How can a small protein grip a surface that mixes oily side chains with charged ones? That is the problem posed by this site on dihydrofolate reductase from Actinomycetes, where phenylalanine, leucine and methionine lie among arginine, lysine and acidic residues. All structures and binding outcomes described here are computed, and none is measured.

The target sequence is: MTVSLVWAQDLAGAIGKAGTIPWRVPEDMARFTSLTGTGTVIMGRKTWESLPTKFRPLPRRRNVVVTRNATFDAPGAEVVSGVREALDLVGGDASIMGGGQIYTSALDFATELRVTEIDVLVDGADAFAPEIDIDVWTVAARGDWETSKTGTRYRFVDYRRVSE

The starting minibinder, 67 residues long, is: QPPMSPRLKFPLAVSALTVEKDKLPKKEWTEGNLRKIAKKIAKGLGMSPEELEDMFEYFMKEVRKEQ

In silico complex, binder last:
Amino acid sequence: MTVSLVWAQDLAGAIGKAGTIPWRVPEDMARFTSLTGTGTVIMGRKTWESLPTKFRPLPRRRNVVVTRNATFDAPGAEVVSGVREALDLVGGDASIMGGGQIYTSALDFATELRVTEIDVLVDGADAFAPEIDIDVWTVAARGDWETSKTGTRYRFVDYRRVSE
Amino acid sequence: QPPMSPRLKFPLAVSALTVEKDKLPKKEWTEGNLRKIAKKIAKGLGMSPEELEDMFEYFMKEVRKEQ
């Protein structure tokens, strides 16, 4: 069973600034789309509510919404109370779509991290990726630096849990 | 209503466009036809013209692999 967290960060771990992604790397968006476009996605209530109504549920995917509100109504999605319950319900591979509380909970269950490193240092970043504990996580694959069509350099770095 | 994460626009647009494409006969999978549909989806998702073009370029590359 594979539980993946997927994100892009700058050289200092920044993932956002003022509610935006402070770079344009279409190759990263293509990869994110490829990794999350089918199968099961798990998201928090706020992420679900942020989707425009006519785009709920996310098409072509099993949608699972995590909330402690037992009576929350999410037509087209399955509602559970936590990430553990979501994974038990699914019984297979899943991708975590966020938000932040769900990411924090999901790190305990994640089997891989799919990270895109963006070769910039964002001034005034206000959102950051979780720290990757090297006692828990090891690099499984590190791609070469590539140049986006936008001129920004990026690389893919995949992590797996350290084997015992 | 919380604002949608900007990273969700691209994959959601691709999925929605794929659903609409599959309703068409393959002879109608022209760039012009698919771009008209893509523009409507992008408007519904609040995508900038630049975001639309990045998404559409990726989408058409994937469509050409199917042909």
């Amino acid at each position: 069973m594979t539980v993946s967290l997927v994100w892009a960060q700058d050289l200092a771990g920044a993932i956002g600034k003022a509610g935006t992604i402070p770079w344009r790397v279409p190759e990263d968006m293509a990869r994110f789309t490829s990794l999350t476009g089918t199968g099961t996605v798990i998201m928090g209530r706020k992420t679900w509510e942020s989707l425009p109504t006519k785009f709920r549920p996310l098409p072509r995917r099993r949608n699972v919404v995590v909330t402690r509100n037992a009576t929350f109504d999410a037509p087209g999605a399955e509602v559970v109370s936590g990430v553990r319950e979501a994974l038990d319900l699914v019984g297979g591979d899943a991708s975590i779509m966020g938000g932040g509380q769900i990411y924090t909970s999901a790190l305990d269950f994640a089997t891989e991290l799919r990270v895109t490193e963006i070769d910039v240092l964002v001034d005034g970043a206000d959102a950051f990726a979780p720290e990757i504990d090297i006692d828990v996580w090891t690099v499984a694959a590190r791609g070469d630096w590539e140049t986006s069509k936008t001129g920004t350099r990026y690389r893919f770095v995949d992590y797996r849990r350290v084997s015992e | 209503q919380p604002p949608m994460s900007p990273r969700l626009k691209f994959p959601l647009a691709v999925s929605a466009l794929t659903v609409e494409k599959d309703k068409l006969p393959k002879k109608e999978w022209t760039e012009g036809n698919l771009r008209k549909i893509a523009k409507k989806i992008a408007k519904g998702l609040g995508m900038s013209p630049e975001e639309l073009e990045d998404m559409f370029e990726y989408f058409m590359k994937e469509v050409r692999k199917e042909q």

The binder meets the target through its opening loop, much of helix 1, one residue of helix 2 and part of helix 3. Each variant is made from the running best and compared with it. Mutations are always in the binder, and the target's residues are marked as such.

Problem: What does P2F+L8R do, placing an aromatic ring in the opening loop and a positive charge in helix 1?

Solution: The variant is expected to be a much weaker binder, with no reliable bound arrangement. P2 originally rests against target K46, E49 and S50, while L8 only grazes target T47, L51 and M97. A charge may be costly in that partly oily spot, but the two mutations cannot be separated here.

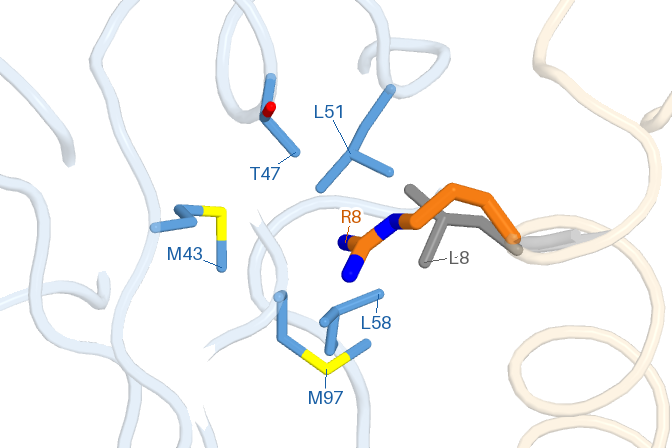
L8R overlaid on the earlier pose, with the old side chain gray, the new one orange, and target residues including T47, L51 and M97 blue. Each close-up shows one of several predicted models, with close polar atoms joined by dashes; the text goes by what most predictions agree on, which may be fewer bonds.

Problem: How does L12R, in helix 1, fare alone?

Solution: Predicted affinity is far lower, and the binder cannot be placed with confidence. L12 normally nestles against target F55, L58 and P59. All three are nonpolar, so they probably offer arginine little in exchange for the water it must shed.

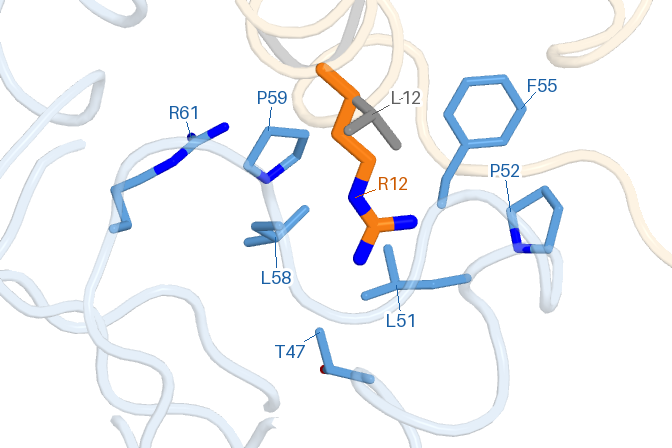
L12R overlaid on the earlier pose, near target F55, L58 and P59.

Problem: What follows when E57K reverses a charge in helix 3?

Solution: The mutation is predicted to be deleterious. E57 forms a salt bridge with target K149, whereas K57 brings two positive charges together, a likely source of the penalty. Elsewhere, R7 loses its hydrogen bonds to target Y103 and the target V6 backbone, although it gains contact with target I21.

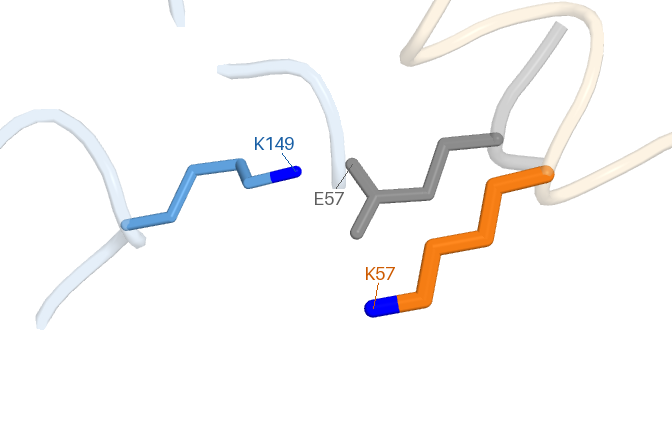
E57K beside target K149.

Problem: What about L12Q, which is polar but uncharged?

Solution: This is computed to be unfavorable. Q12 still touches target F55 and L58 and adds a hydrogen bond to the target F55 backbone, but gives up target P59. R7 also trades its hydrogen bonds for a salt bridge with target D28. The new polar contacts apparently do not repay the loss of leucine's hydrophobic fit.

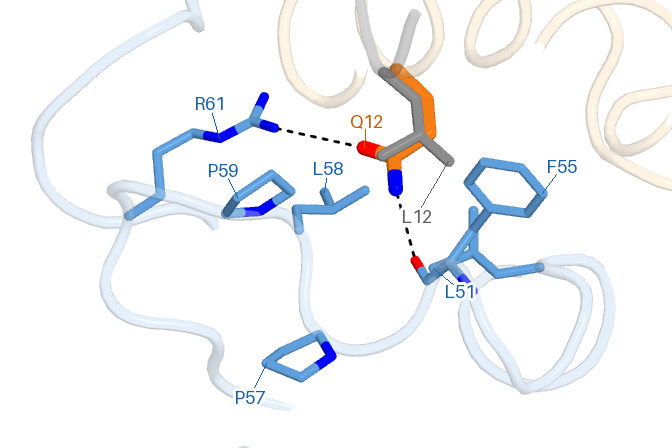
L12Q among target F55, L58 and P59.

Problem: Where does S5P+L45I lead, changing the opening loop and helix 2 together?

Solution: The variant is expected to be a stronger binder and becomes the running best. S5 only brushes target S50, and P5 only brushes target T47 and S50. I45 keeps leucine's contact with target F55 but not target P52. The gains lie elsewhere: M4 reaches target P52 and L8 meets target M97, while R7 loses its hydrogen bond to target Y103. Proline may steady the entry into helix 1, though neither mutation can be credited alone.

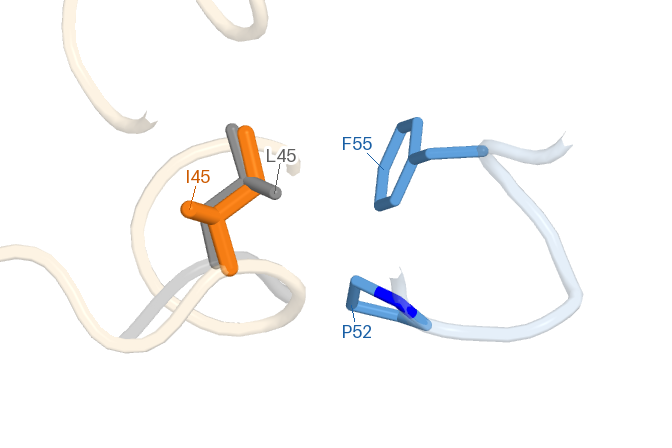
L45I beside target P52 and F55.

Problem: With S5P+L45I carried forward, what is the effect of L12I+D54K, in helices 1 and 3?

Solution: The pair is predicted to be strongly deleterious, and no trustworthy complex emerges. Beforehand, L12 lies against target F55, L58 and P59, while D54 touches target P26 and forms salt bridges with target R24 and K149. Lysine would face two positive partners, which plausibly hurts, but isoleucine's different shape may contribute.

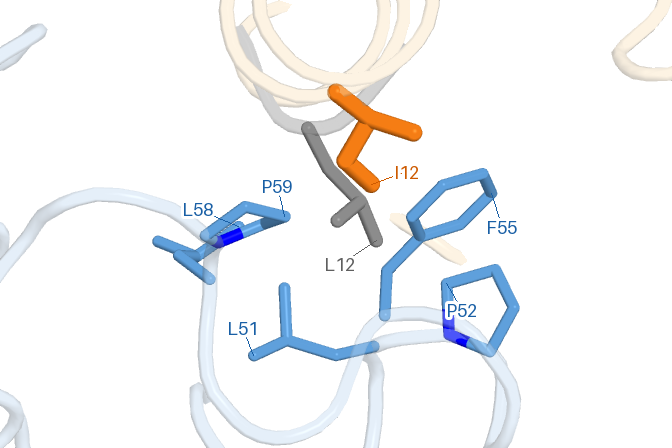
L12I near target F55, L58 and P59.

Problem: Suppose R7I+L12N makes one helix 1 position nonpolar and another polar. What happens?

Solution: Predicted affinity is much lower, with the binding geometry left uncertain. In the running best, R7 lies against target F32 and hydrogen-bonds to the target V6 backbone, which an isoleucine side chain cannot do. Asparagine, meanwhile, would bring an amide to leucine's oily patch at target F55 and L58. Either change could matter.

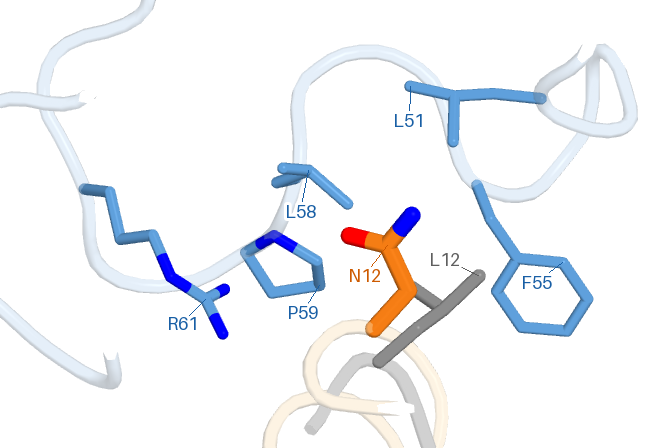
L12N overlaid on the earlier pose, near target F55, L58 and P59.

Problem: How does F10H, exchanging one aromatic ring for another in helix 1, compare?

Solution: It is computed to be highly unfavorable, and yields no dependable pose. F10 covers target M29, A30 and T33. Histidine is smaller and more polar, so the likely lesson is that this stretch of target helix prefers a broad hydrophobic face.

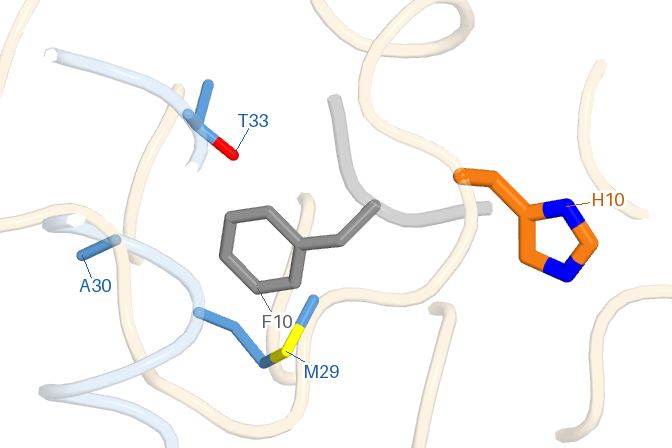
F10H overlaid on the earlier pose, against target M29, A30 and T33.

Problem: What comes of P11L, within helix 1?

Solution: The mutation is predicted to be beneficial and joins the running best. Like P11, L11 contacts target F32 and T33, although a backbone hydrogen bond to target R61 disappears. Nearby, L8 now settles against target L51 and L58, while P6 leaves target T20. Leucine is larger and better suited to a helix than proline, so it may seat this segment more snugly.

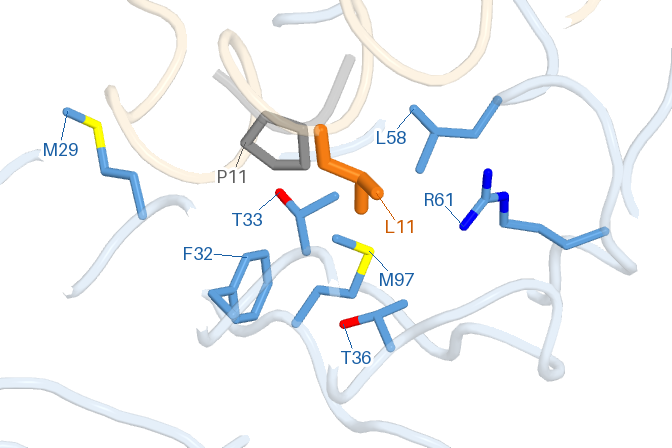
P11L surrounded by target residues including F32, T33, L58 and R61.

Problem: Starting now from S5P+P11L+L45I, what does L8R+S15A do to helix 1's binding?

Solution: A much weaker binder is expected. R8 touches target T47 and M97 and hydrogen-bonds to the latter's backbone, but abandons leucine's contacts with target L51 and L58. A15 stays against target P59 yet lacks the hydroxyl for serine's hydrogen bond to target R61. Both losses are plausible causes, and the opening loop sheds contacts too.

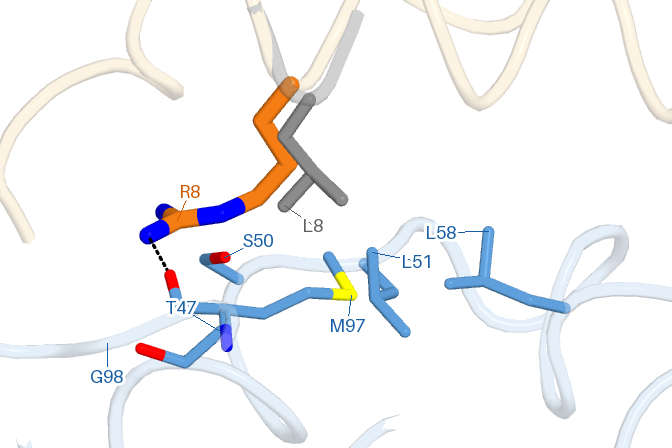
L8R among target T47, L51, L58 and M97.

Problem: What if A16V enlarges a small side chain in helix 1?

Solution: The change is predicted to be neutral, so A16 stays. Both residues touch target F55. Further along, D22 gains a salt bridge with target R60 as T18 loses contact with it, suggesting a rearrangement with little net benefit.

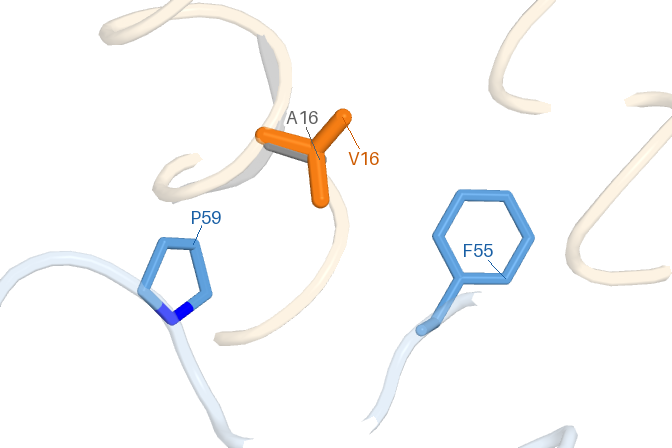
A16V beside target F55 and P59.

Problem: How does the charge reversal E50K, in helix 3, turn out?

Solution: Predicted affinity is about the same, and E50 is retained. Its salt bridge with target R24 gives way to two neighboring positive charges, so the contacts alone do not explain the result. Perhaps water screens this pair.

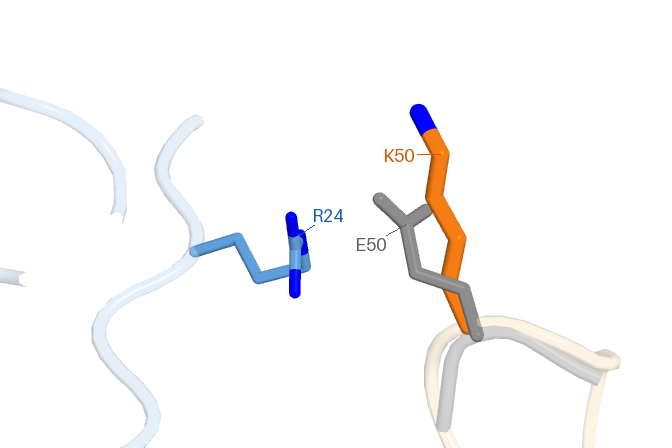
E50K beside target R24.

Problem: What results from P2N+F10L, in the opening loop and helix 1?

Solution: The combination is computed to be unfavorable. N2 keeps target K46 and S50 but loses target E49. L10 reaches only target M29, letting go of target A30 and T33. That fits a need for breadth at position 10, although the loop change may share the blame.

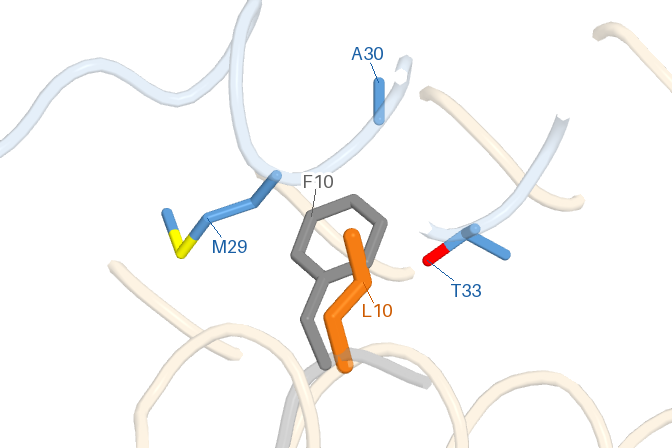
F10L near target M29, A30 and T33.

Problem: And F10Y+L12I, two conservative substitutions in helix 1?

Solution: This variant is expected to be a weaker binder. Y10 preserves the contacts with target M29, A30 and T33, and I12 those with target F55 and L58, so the local contacts offer no explanation. Farther off, Q1 loses its hydrogen bond to the target S50 backbone and P2 leaves target K46. The added hydroxyl or altered branching may shift the helix.

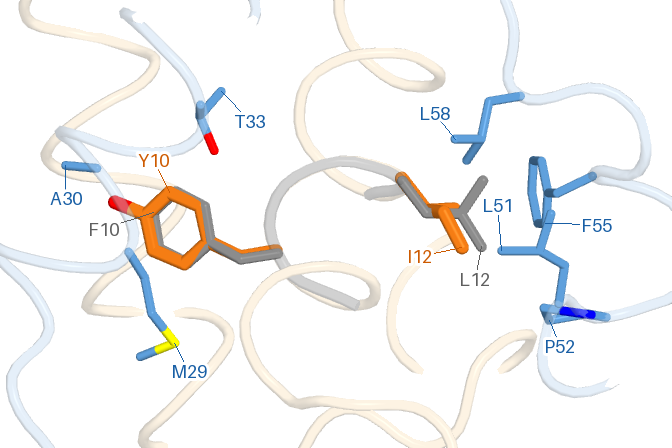
L12I and F10Y with target M29, A30, T33, F55 and L58.

Problem: What happens when P2Y+A16P removes a proline from the loop and adds one to helix 1?

Solution: The pair is predicted to be strongly deleterious. Y2 holds only target K46, losing target E49 and S50. P16 still touches target F55, but L8 and L12 both part from target L58. Proline lacks the backbone hydrogen that a helix uses for bonding, so distortion may compound the loop's losses.

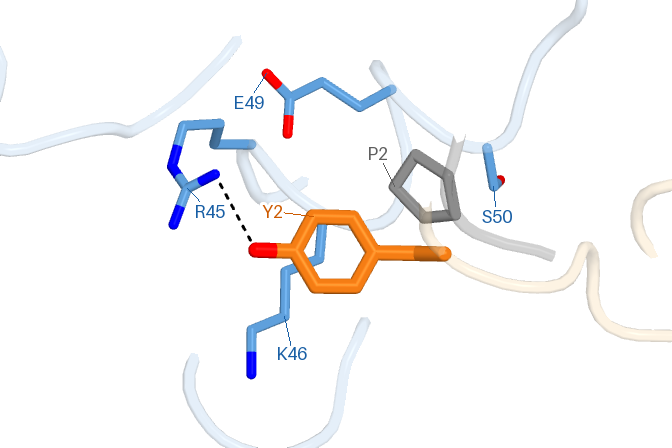
P2Y near target R45, K46, E49 and S50.

Problem: How does F10D+E50T fare, adding an acid to helix 1 and removing one from helix 3?

Solution: Predicted affinity is far lower. D10 retains target M29 but loses target A30 and T33, and T50 touches target R24 without a salt bridge. Since E50K gives up that bridge at no evident cost, the small, charged aspartate is the likelier cause.

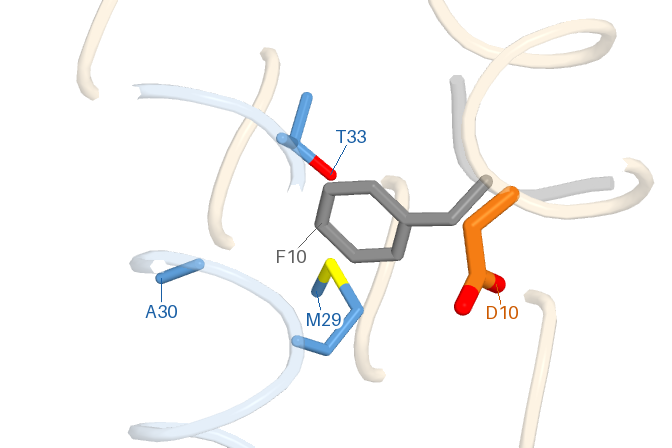
F10D near target M29, A30 and T33.

Problem: What is the effect of L11R+E57N, in helices 1 and 3?

Solution: It is computed to be highly unfavorable. R11 keeps contact with target F32 and T33 and adds a hydrogen bond to target T36, but brings its charge close to target R61. N57 merely skims target K149, losing the salt bridge. Repulsion and lost attraction may both contribute.

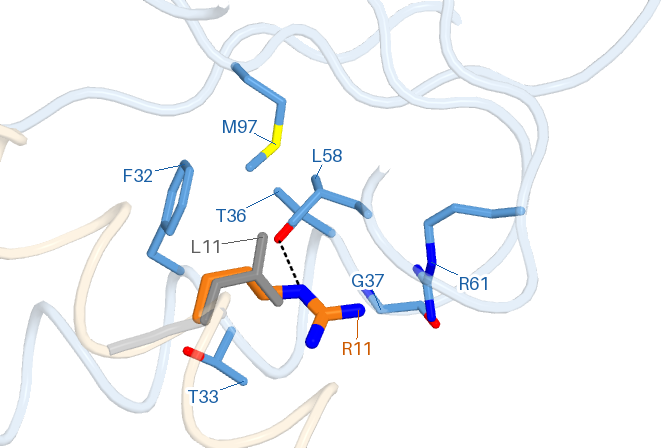
L11R among target F32, T33, T36 and R61.

The best design overall carries S5P+P11L+L45I, with a confidently modelled interface and higher predicted affinity than the start. Its sequence is: QPPMPPRLKFLLAVSALTVEKDKLPKKEWTEGNLRKIAKKIAKGIGMSPEELEDMFEYFMKEVRKEQ

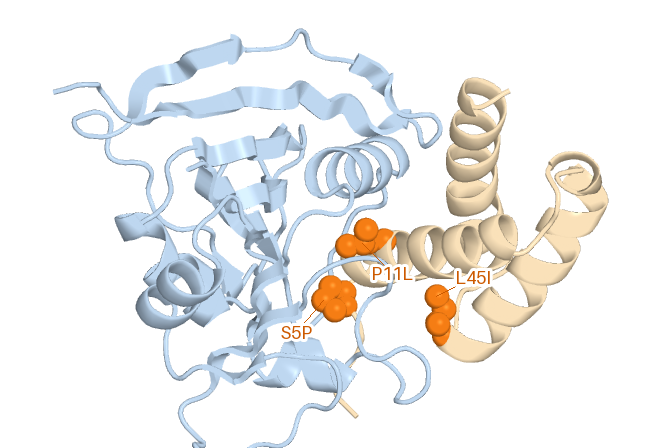
The final complex, with the target pale blue, the binder pale orange and the side chains that differ from the start as orange spheres.

So what does this target want from a binder? The predictions favor a hydrophobic face on helix 1: phenylalanine at position 10 across target M29, A30 and T33, leucine at 11 against target F32 and T33, and leucine at 12 against target F55 and L58. Single mutations support each of these choices. Leucine at 8, against target L51, L58 and M97, and proline at 2 also appear preferred, though only paired mutations test them. Likewise, P5 and I45 are favored as a pair.

Around this face, the favored design keeps complementary polar groups. R7 meets target D28 and the target V6 backbone, S15 hydrogen-bonds to target R61, D54 pairs with target R24 and K149, and E57 pairs with target K149. Among these, only E57 is tested alone. Position 50 tolerates a charge reversal, and position 16 accepts valine.

The predictions argue against polar or charged side chains at positions 10 and 12, and against a positive charge facing target K149. With less certainty, they also discourage arginine at 8 or 11 and proline at 16. A new hydrogen bond is not expected to be sufficient reason to give up a well-placed leucine.